Engineer: The target is a peptidase C39 domain-containing protein from Nocardioidaceae.

Target sequence: MDWPADLDPRALQQPDRVSCGAVSVVVARALVEGDRPEDPAAAAREEHRRLTSSRSARDRMQMPWPRRFGTPPWAVANALTSITGERVATVNARPRAAVGFDILVEQVRTRPVAVYVGNRWLPRHVVLAFAARGEEVRLFDPARGAVVDVPEERWVTHRVGVAGWSHLWFVV

Starting minibinder: KKMTLIKKVLELLLELAKEVSDEEVKKEIIETAIKIVTFFRENPDITEEELKNALIMMKGAIVELKQ

This is the structural model for those sequences.
Amino acid sequence: MDWPADLDPRALQQPDRVSCGAVSVVVARALVEGDRPEDPAAAAREEHRRLTSSRSARDRMQMPWPRRFGTPPWAVANALTSITGERVATVNARPRAAVGFDILVEQVRTRPVAVYVGNRWLPRHVVLAFAARGEEVRLFDPARGAVVDVPEERWVTHRVGVAGWSHLWFVV
Amino acid sequence: KKMTLIKKVLELLLELAKEVSDEEVKKEIIETAIKIVTFFRENPDITEEELKNALIMMKGAIVELKQ
Repeated sequence: MDWPADLDPRALQQPDRVSCGAVSVVVARALVEGDRPEDPAAAAREEHRRLTSSRSARDRMQMPWPRRFGTPPWAVANALTSITGERVATVNARPRAAVGFDILVEQVRTRPVAVYVGNRWLPRHVVLAFAARGEEVRLFDPARGAVVDVPEERWVTHRVGVAGWSHLWFVV
Repeated sequence: KKMTLIKKVLELLLELAKEVSDEEVKKEIIETAIKIVTFFRENPDITEEELKNALIMMKGAIVELKQ
């Protein structure tokens, strides 16, 4: 999919250090459902609260999480399932980056994909992939409020280079 | 197996709560640990993979809080 002309990526910059996953979900909703939040920071805070809560509904229960610890991948998977209508699972790509990249490219053909990146040891950041073109994946980076393209070679060689992070961790 | 991973998640949360000086952050961690215990009692079908991912996320959060 293309980035909509009426959606300013700079206005969608994450409001704090722990909200990159929440912003990624807000952006996914904007891309898929056409939502345009009047106050993106408030929308991100509300989404962060939902992503860290346990839900009482029988078919949507999830393990709760401290808000200050960022955004758990199982809650992001549940949120993307609701937004897209496709069943979304979390894939740990860290053991085999090339396999994780192939899954990312396949999934992004039909929906936005939340991607956790980090250093060699730990996931530290969440971005939202929304297109694959040739050998590149196009994504929104909440840290900068920017759309960037990252070539396959960087994904599979631990040189992702988004917000200073190098390693692919989760594909959601 | 699962019980070992669940115990480890809770131990890391409680250990972190002891090290945090901000009382509001400490309360949030303890309240979340209680909610996690309740969640595990009501949802015994959580997978080992989800628990391993939770441990990964917890370790990342500890590094982030220590700066």

Analyst: All structures and binding effects here are computed rather than measured.

Engineer: Does G60P with A61Y, in the binder's third helix, help or hurt?

Analyst: It hurts predicted binding, so the starting design remains the template. Proline adds packing against target L122 and R124, while tyrosine keeps alanine's contact with target F69, hydrogen-bonds to its backbone and reaches R68. However, binder V63 and L65 lose their contacts. Proline may distort the helix, though either substitution could be responsible.

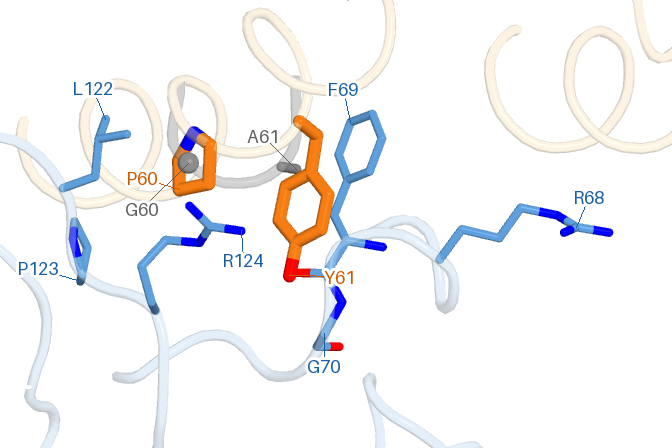
G60P and A61Y near target R68, F69, L122 and R124, with old side chains gray, new ones orange and target residues blue. The close-ups each come from a single predicted structure, whose polar contacts are dashed; the text counts only contacts that most of the models share.

Engineer: Which way does affinity shift with N53V and I56Q, in the same helix?

Analyst: Downward; predicted affinity drops sharply. Valine keeps asparagine's contact with target F170 and adds P73 and W74. Isoleucine lies against target P123, W169 and F170, whereas glutamine retains only W169. These contacts don't reveal which substitution costs more.

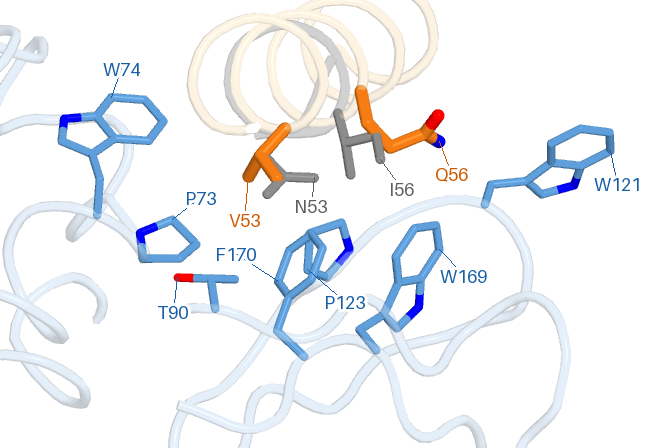
N53V and I56Q with target P73, W74, P123, W169 and F170.

Engineer: Is binding impaired by E50D, also in helix 3?

Analyst: Not at all; it's predicted to improve, and this design becomes the template. Glutamate only grazes target W74, while aspartate settles against it, suggesting that the shorter acid fits better. Target M61 also switches partners, from binder N43 to E42.

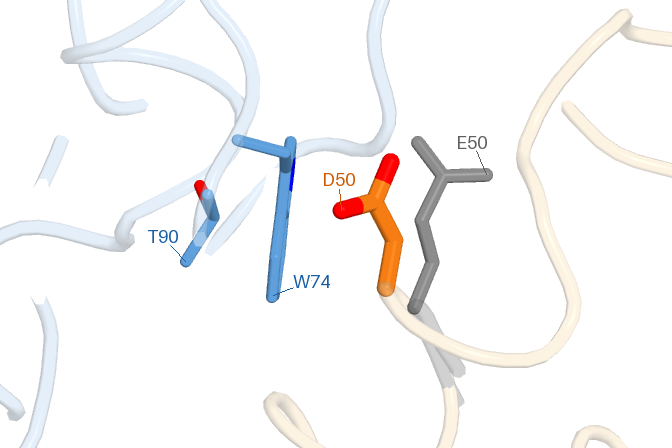
E50D beside target W74 and T90.

Engineer: Does L13R in helix 1 help or hurt?

Analyst: It hurts badly in the prediction. Leucine rests against target F69, but arginine finds no lasting partner, and several contacts elsewhere rearrange. A charge probably sits poorly among the nonpolar side chains surrounding that ring.

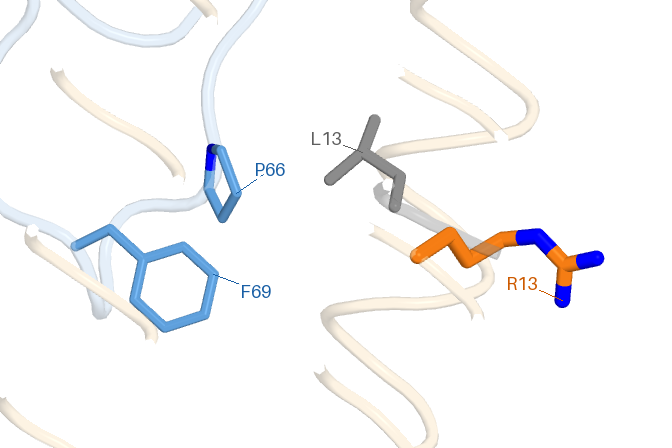
L13R with target P66 and F69.

Engineer: Predict the shift in affinity for I46Y, in the loop before helix 3, together with G60Y.

Analyst: Downward; affinity likely falls a long way. Binder position 46 loses its contact with target M63. Tyrosine at 60 reaches target F69 and R124, where glycine only skims L122, but binder L13 leaves target F69 and binder M57 leaves target Y116. Either large ring may crowd its surroundings.

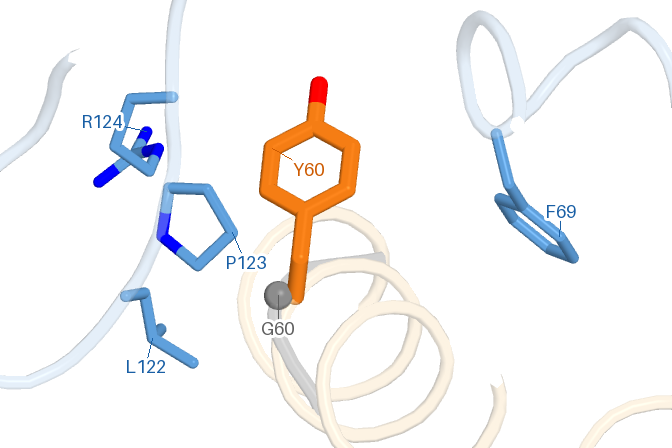
G60Y among target F69, L122, P123 and R124.

Engineer: Is binding impaired by E64F and L65E, near the end of helix 3?

Analyst: Yes, the predicted impairment is severe. Phenylalanine touches target R17 and R124 but cannot replace glutamate's salt bridges to them. The new glutamate at 65 pairs with target R68, giving up leucine's packing against F69, and binder L13, L16 and V25 lose contacts too. The new charge pair apparently cannot repay those losses.

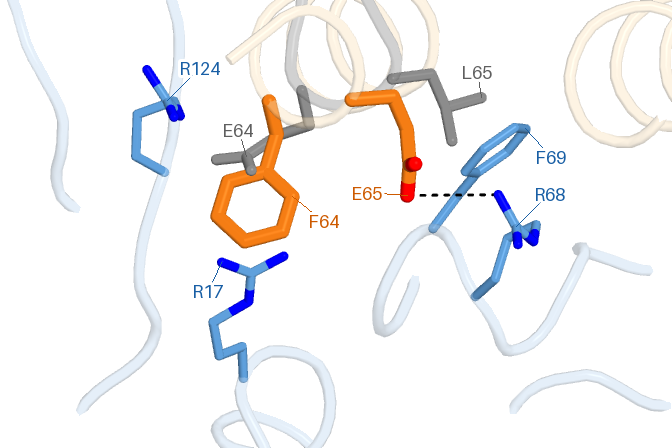
E64F and L65E with target R17, R68, F69 and R124.

Engineer: Does L16W in helix 1 help or hurt?

Analyst: It hurts modelled binding greatly. Leucine touches target F69, while tryptophan has no stable target contact. Binder L13 also leaves that ring, and binder E28 loses its hydrogen bond to the backbone of target R67. Tryptophan is hydrophobic but may be too bulky here.

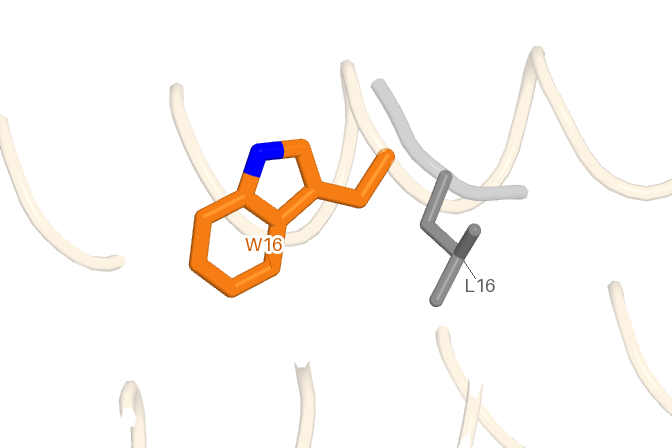
L16W with the old binder overlaid on the new pose and no target residue near enough to draw.

Engineer: Where does affinity go with F40Y in helix 2 and M57K in helix 3?

Analyst: Steeply downward, by prediction. Tyrosine loses phenylalanine's contact with target M63. Methionine nestles among target W65, P73, Y116 and F170; lysine keeps only W65 and adds a hydrogen bond to the F69 backbone. Both substitutions bring polarity to nonpolar surfaces, a plausible cost in either case.

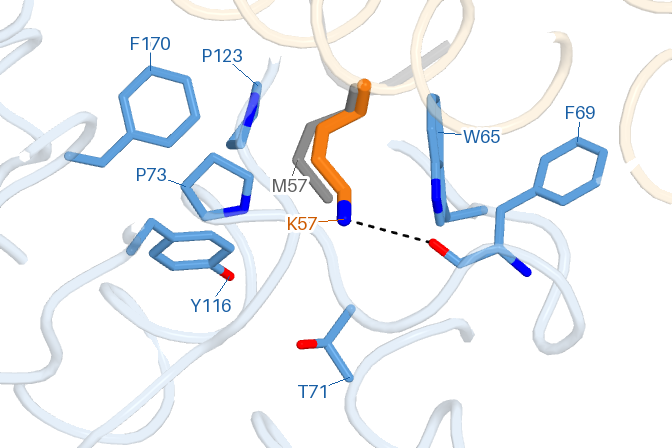
M57K among target W65, F69, P73, Y116 and F170.

Engineer: Is binding impaired by V25L in helix 2 with M58L in helix 3?

Analyst: No, computed binding is enhanced, and both join E50D in the template. Their partners are unchanged: target R68 for position 25, and target W65 and F69 for 58. Binder L13 even loses its contact with target F69, so that contact appears dispensable. Leucine favors helices more than valine does, but the contacts don't explain the gain.

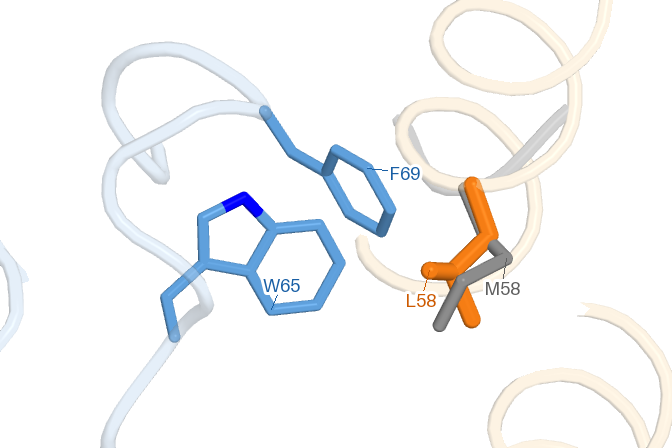
M58L beside target W65 and F69.

Engineer: Does K59R in helix 3 help or hurt?

Analyst: Neither, in the prediction, so the template keeps lysine. Both positive side chains merely brush target L122, which probably leaves little to gain or lose.

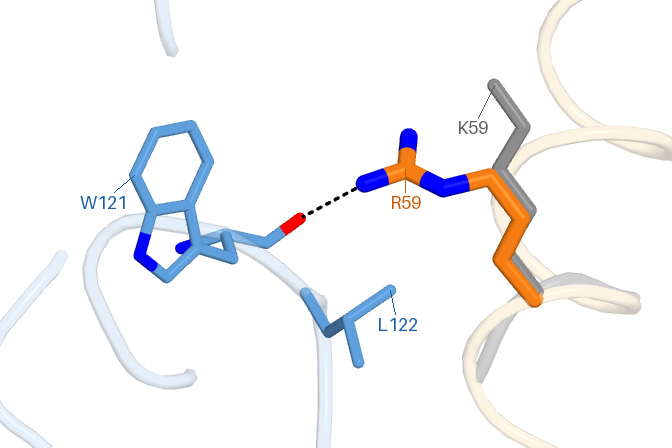
K59R near target W121 and L122.

Engineer: Which way does N53D move affinity?

Analyst: Neither way; affinity is likely about the same, and asparagine stays. Aspartate has a similar shape and keeps the contact with target F170, so its charge seems tolerated.

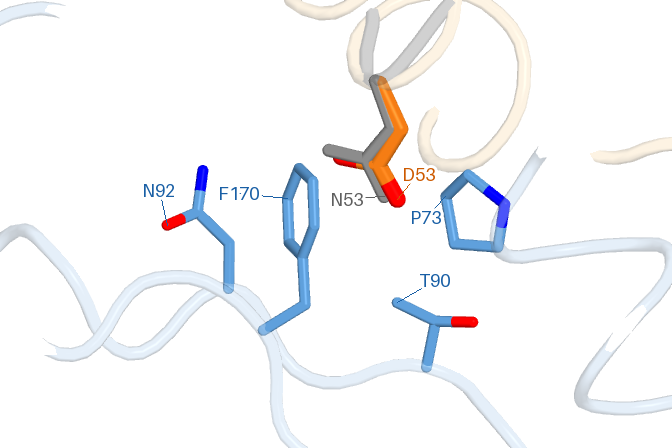
N53D with target P73, T90, N92 and F170.

Engineer: Is binding impaired by I36M in helix 2 combined with G60A?

Analyst: On the contrary, it's predicted to strengthen, and both enter the template. Methionine keeps isoleucine's contacts with target M63 and P64 and extends to W65. Alanine lightly touches target L122 and P123. Binder T32 gains target P64, while binder D50 and A54 lose target W74 and W65, respectively. Methionine's reach, alanine's steadying of the helix, or both could account for the gain.

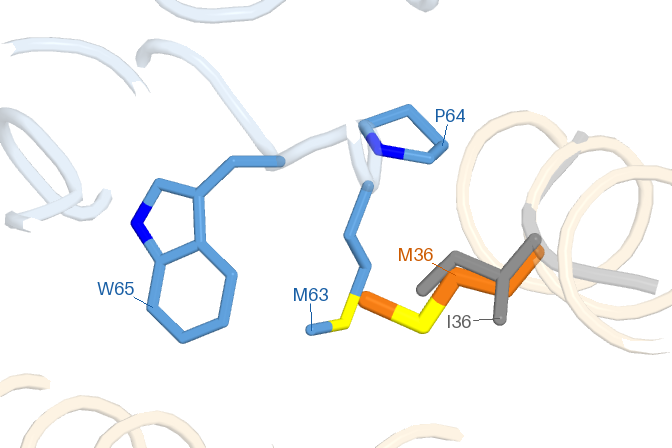
I36M beside target M63, P64 and W65.

Engineer: Do the loop substitutions V20T and T47A help or hurt?

Analyst: Neither; expected binding is about level, and the template stands. Neither position holds a target contact before or after. Binder D50 regains target W74 without evident benefit.

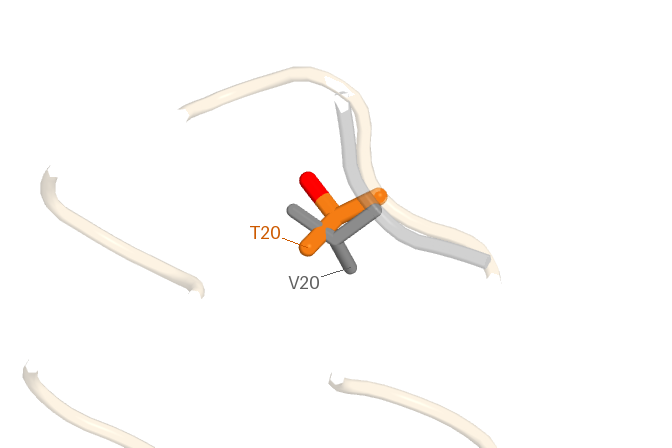
V20T, with no target residue close enough to show.

Engineer: Predict the direction for T32L in helix 2 with M57L.

Analyst: Downward; affinity likely drops a great deal. Position 32 trades target P64 for F69, while position 57 keeps its partners and adds target P72 and W74. Elsewhere, binder L16 leaves target F69, binder D22 loses its salt bridge to target R68, and binder E28 loses its hydrogen bond to target R67. Binder L25 and E28 now touch target F69, suggesting a less favorable seating despite the new contacts.

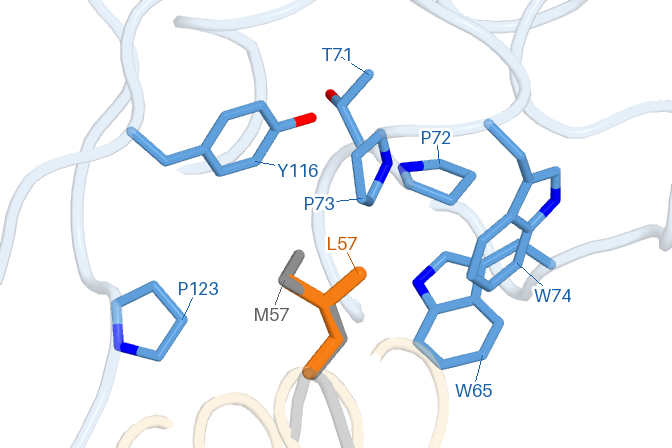
M57L among target W65, P72, P73, W74 and Y116.

Engineer: Is binding impaired by M36V?

Analyst: Yes, predicted binding weakens. Valine still meets target M63 and P64 but falls short of W65, and binder T32 loses target P64. This supports the idea that methionine's length is useful here.

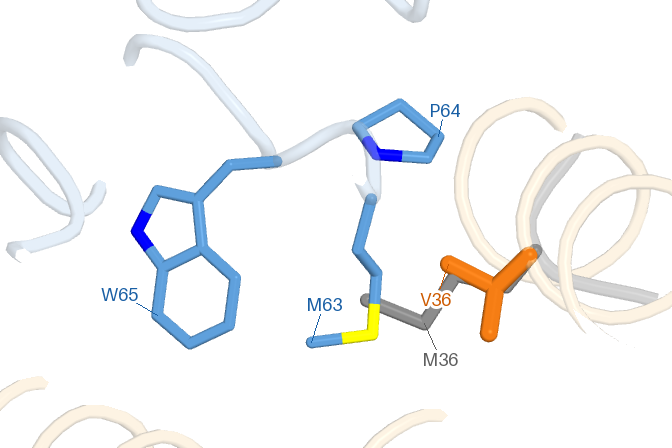
M36V with target M63, P64 and W65.

Engineer: Does I56R help or hurt?

Analyst: Neither, as modelled, so isoleucine stays. Arginine keeps target P123 but gives up W169 and F170, while binder M57 gains target P123. Those aromatic contacts seem replaceable. That casts some suspicion on valine in the N53V and I56Q design, though arginine may compensate in ways glutamine cannot.

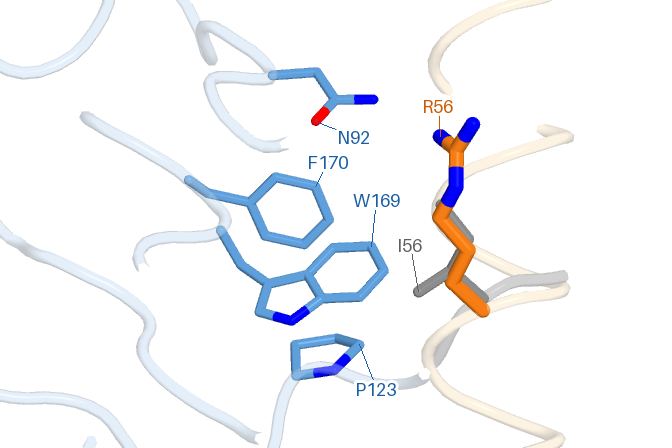
I56R near target P123, W169 and F170.

Engineer: How does affinity shift when E49Q, early in helix 3, accompanies K59R?

Analyst: In neither direction; it likely stays about level, and neither is kept. Before and after, position 49 only skims target N92 and position 59 only skims target L122, consistent with both being peripheral.

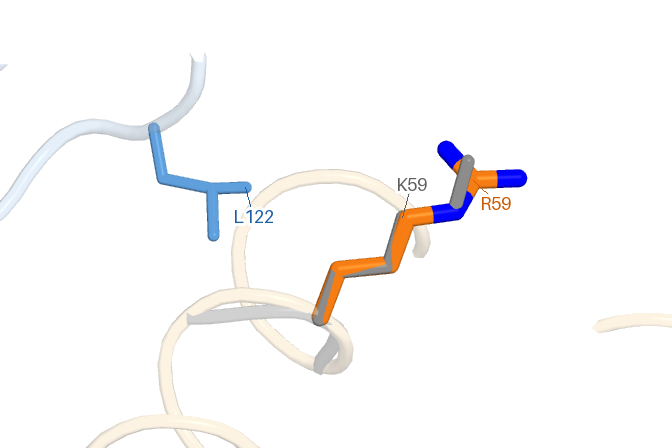
K59R beside target L122.

Engineer: Is binding impaired by K1S, at the binder's N-terminus, with E64D?

Analyst: No, it's predicted to be preserved, and the template is unchanged. Position 1 has no lasting target contact either way. The shorter aspartate loses the salt bridge to target R17 but keeps the one to R124, which may be enough.

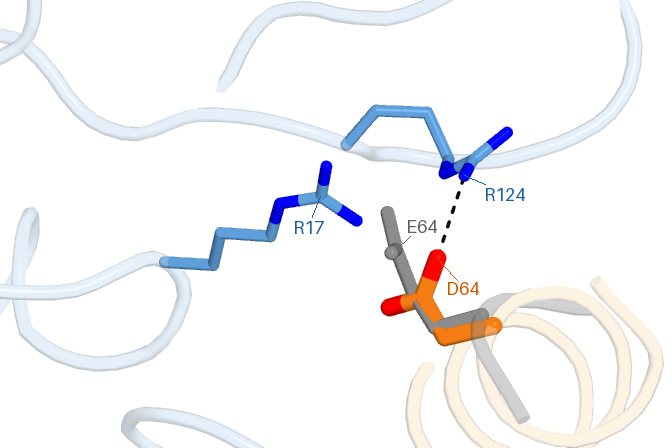
E64D with target R17 and R124.

Engineer: Does T32V help or hurt?

Analyst: It hurts predicted binding severely, although it only replaces a hydroxyl with a methyl. Like leucine, valine keeps target W65 and P66 but trades P64 for F69. Again binder L16 leaves target F69, and the salt bridge to target R68 passes from binder D22 to E28. Threonine's polarity may help set how helix 2 lies against this target loop. M57L therefore need not have caused the earlier drop.

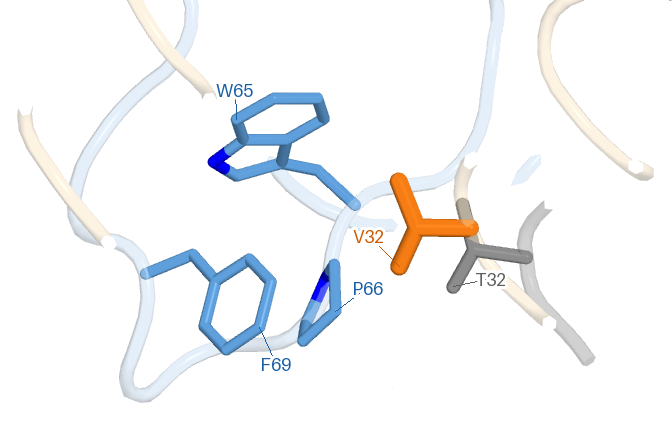
T32V with target W65, P66 and F69, the old binder overlaid on the new pose.

Engineer: Which design is best overall?

Analyst: The template carrying V25L, I36M, E50D, M58L and G60A, which is predicted to bind far better than the start.

Its sequence: KKMTLIKKVLELLLELAKEVSDEELKKEIIETAIKMVTFFRENPDITEEDLKNALIMLKAAIVELKQ

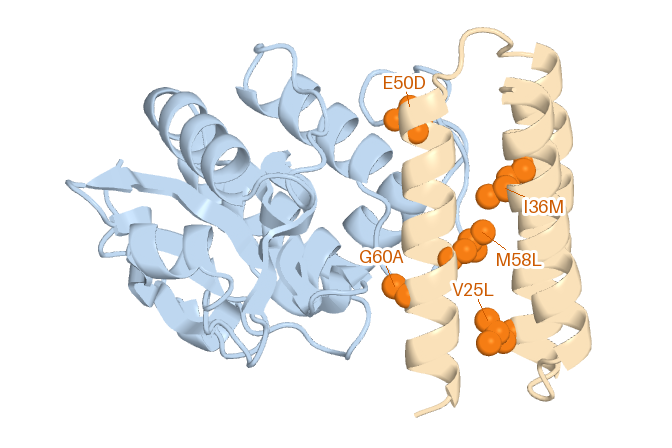
The whole final complex, with the target pale blue, the binder pale orange and side chains that differ from the start as orange spheres.

Engineer: What does this target want from a binder?

Analyst: The predictions favor a closely fitted, mostly nonpolar surface against the target loop from M61 to F69. Binder L16, I29, L58, A61 and L65 surround target F69, while binder M36, F39, F40 and I46 cover target M63. Methionine suits binder position 36, where it reaches target W65, and 57, where it lies among target W65, P73 and Y116.

They also favor a few polar binder residues: threonine at 32, aspartate over glutamate at 50, and an acid at 64 facing target R124. Binder D22 and E28 engage target R68, though neither is varied. Binder positions 53, 56 and 59 tolerate aspartate, arginine and arginine, respectively, without gain.

The predictions argue against arginine at binder position 13, tryptophan at 16, a nonpolar replacement at 32 and a short side chain at 36. With less certainty, because the substitutions come in pairs, they favor keeping 60 and 61 small, and avoiding charge at 57 and 65 and tyrosine at 40 and 46. Added contacts alone are a poor guide, since several designs gain them while disturbing the fit around target F69 and are predicted to bind worse.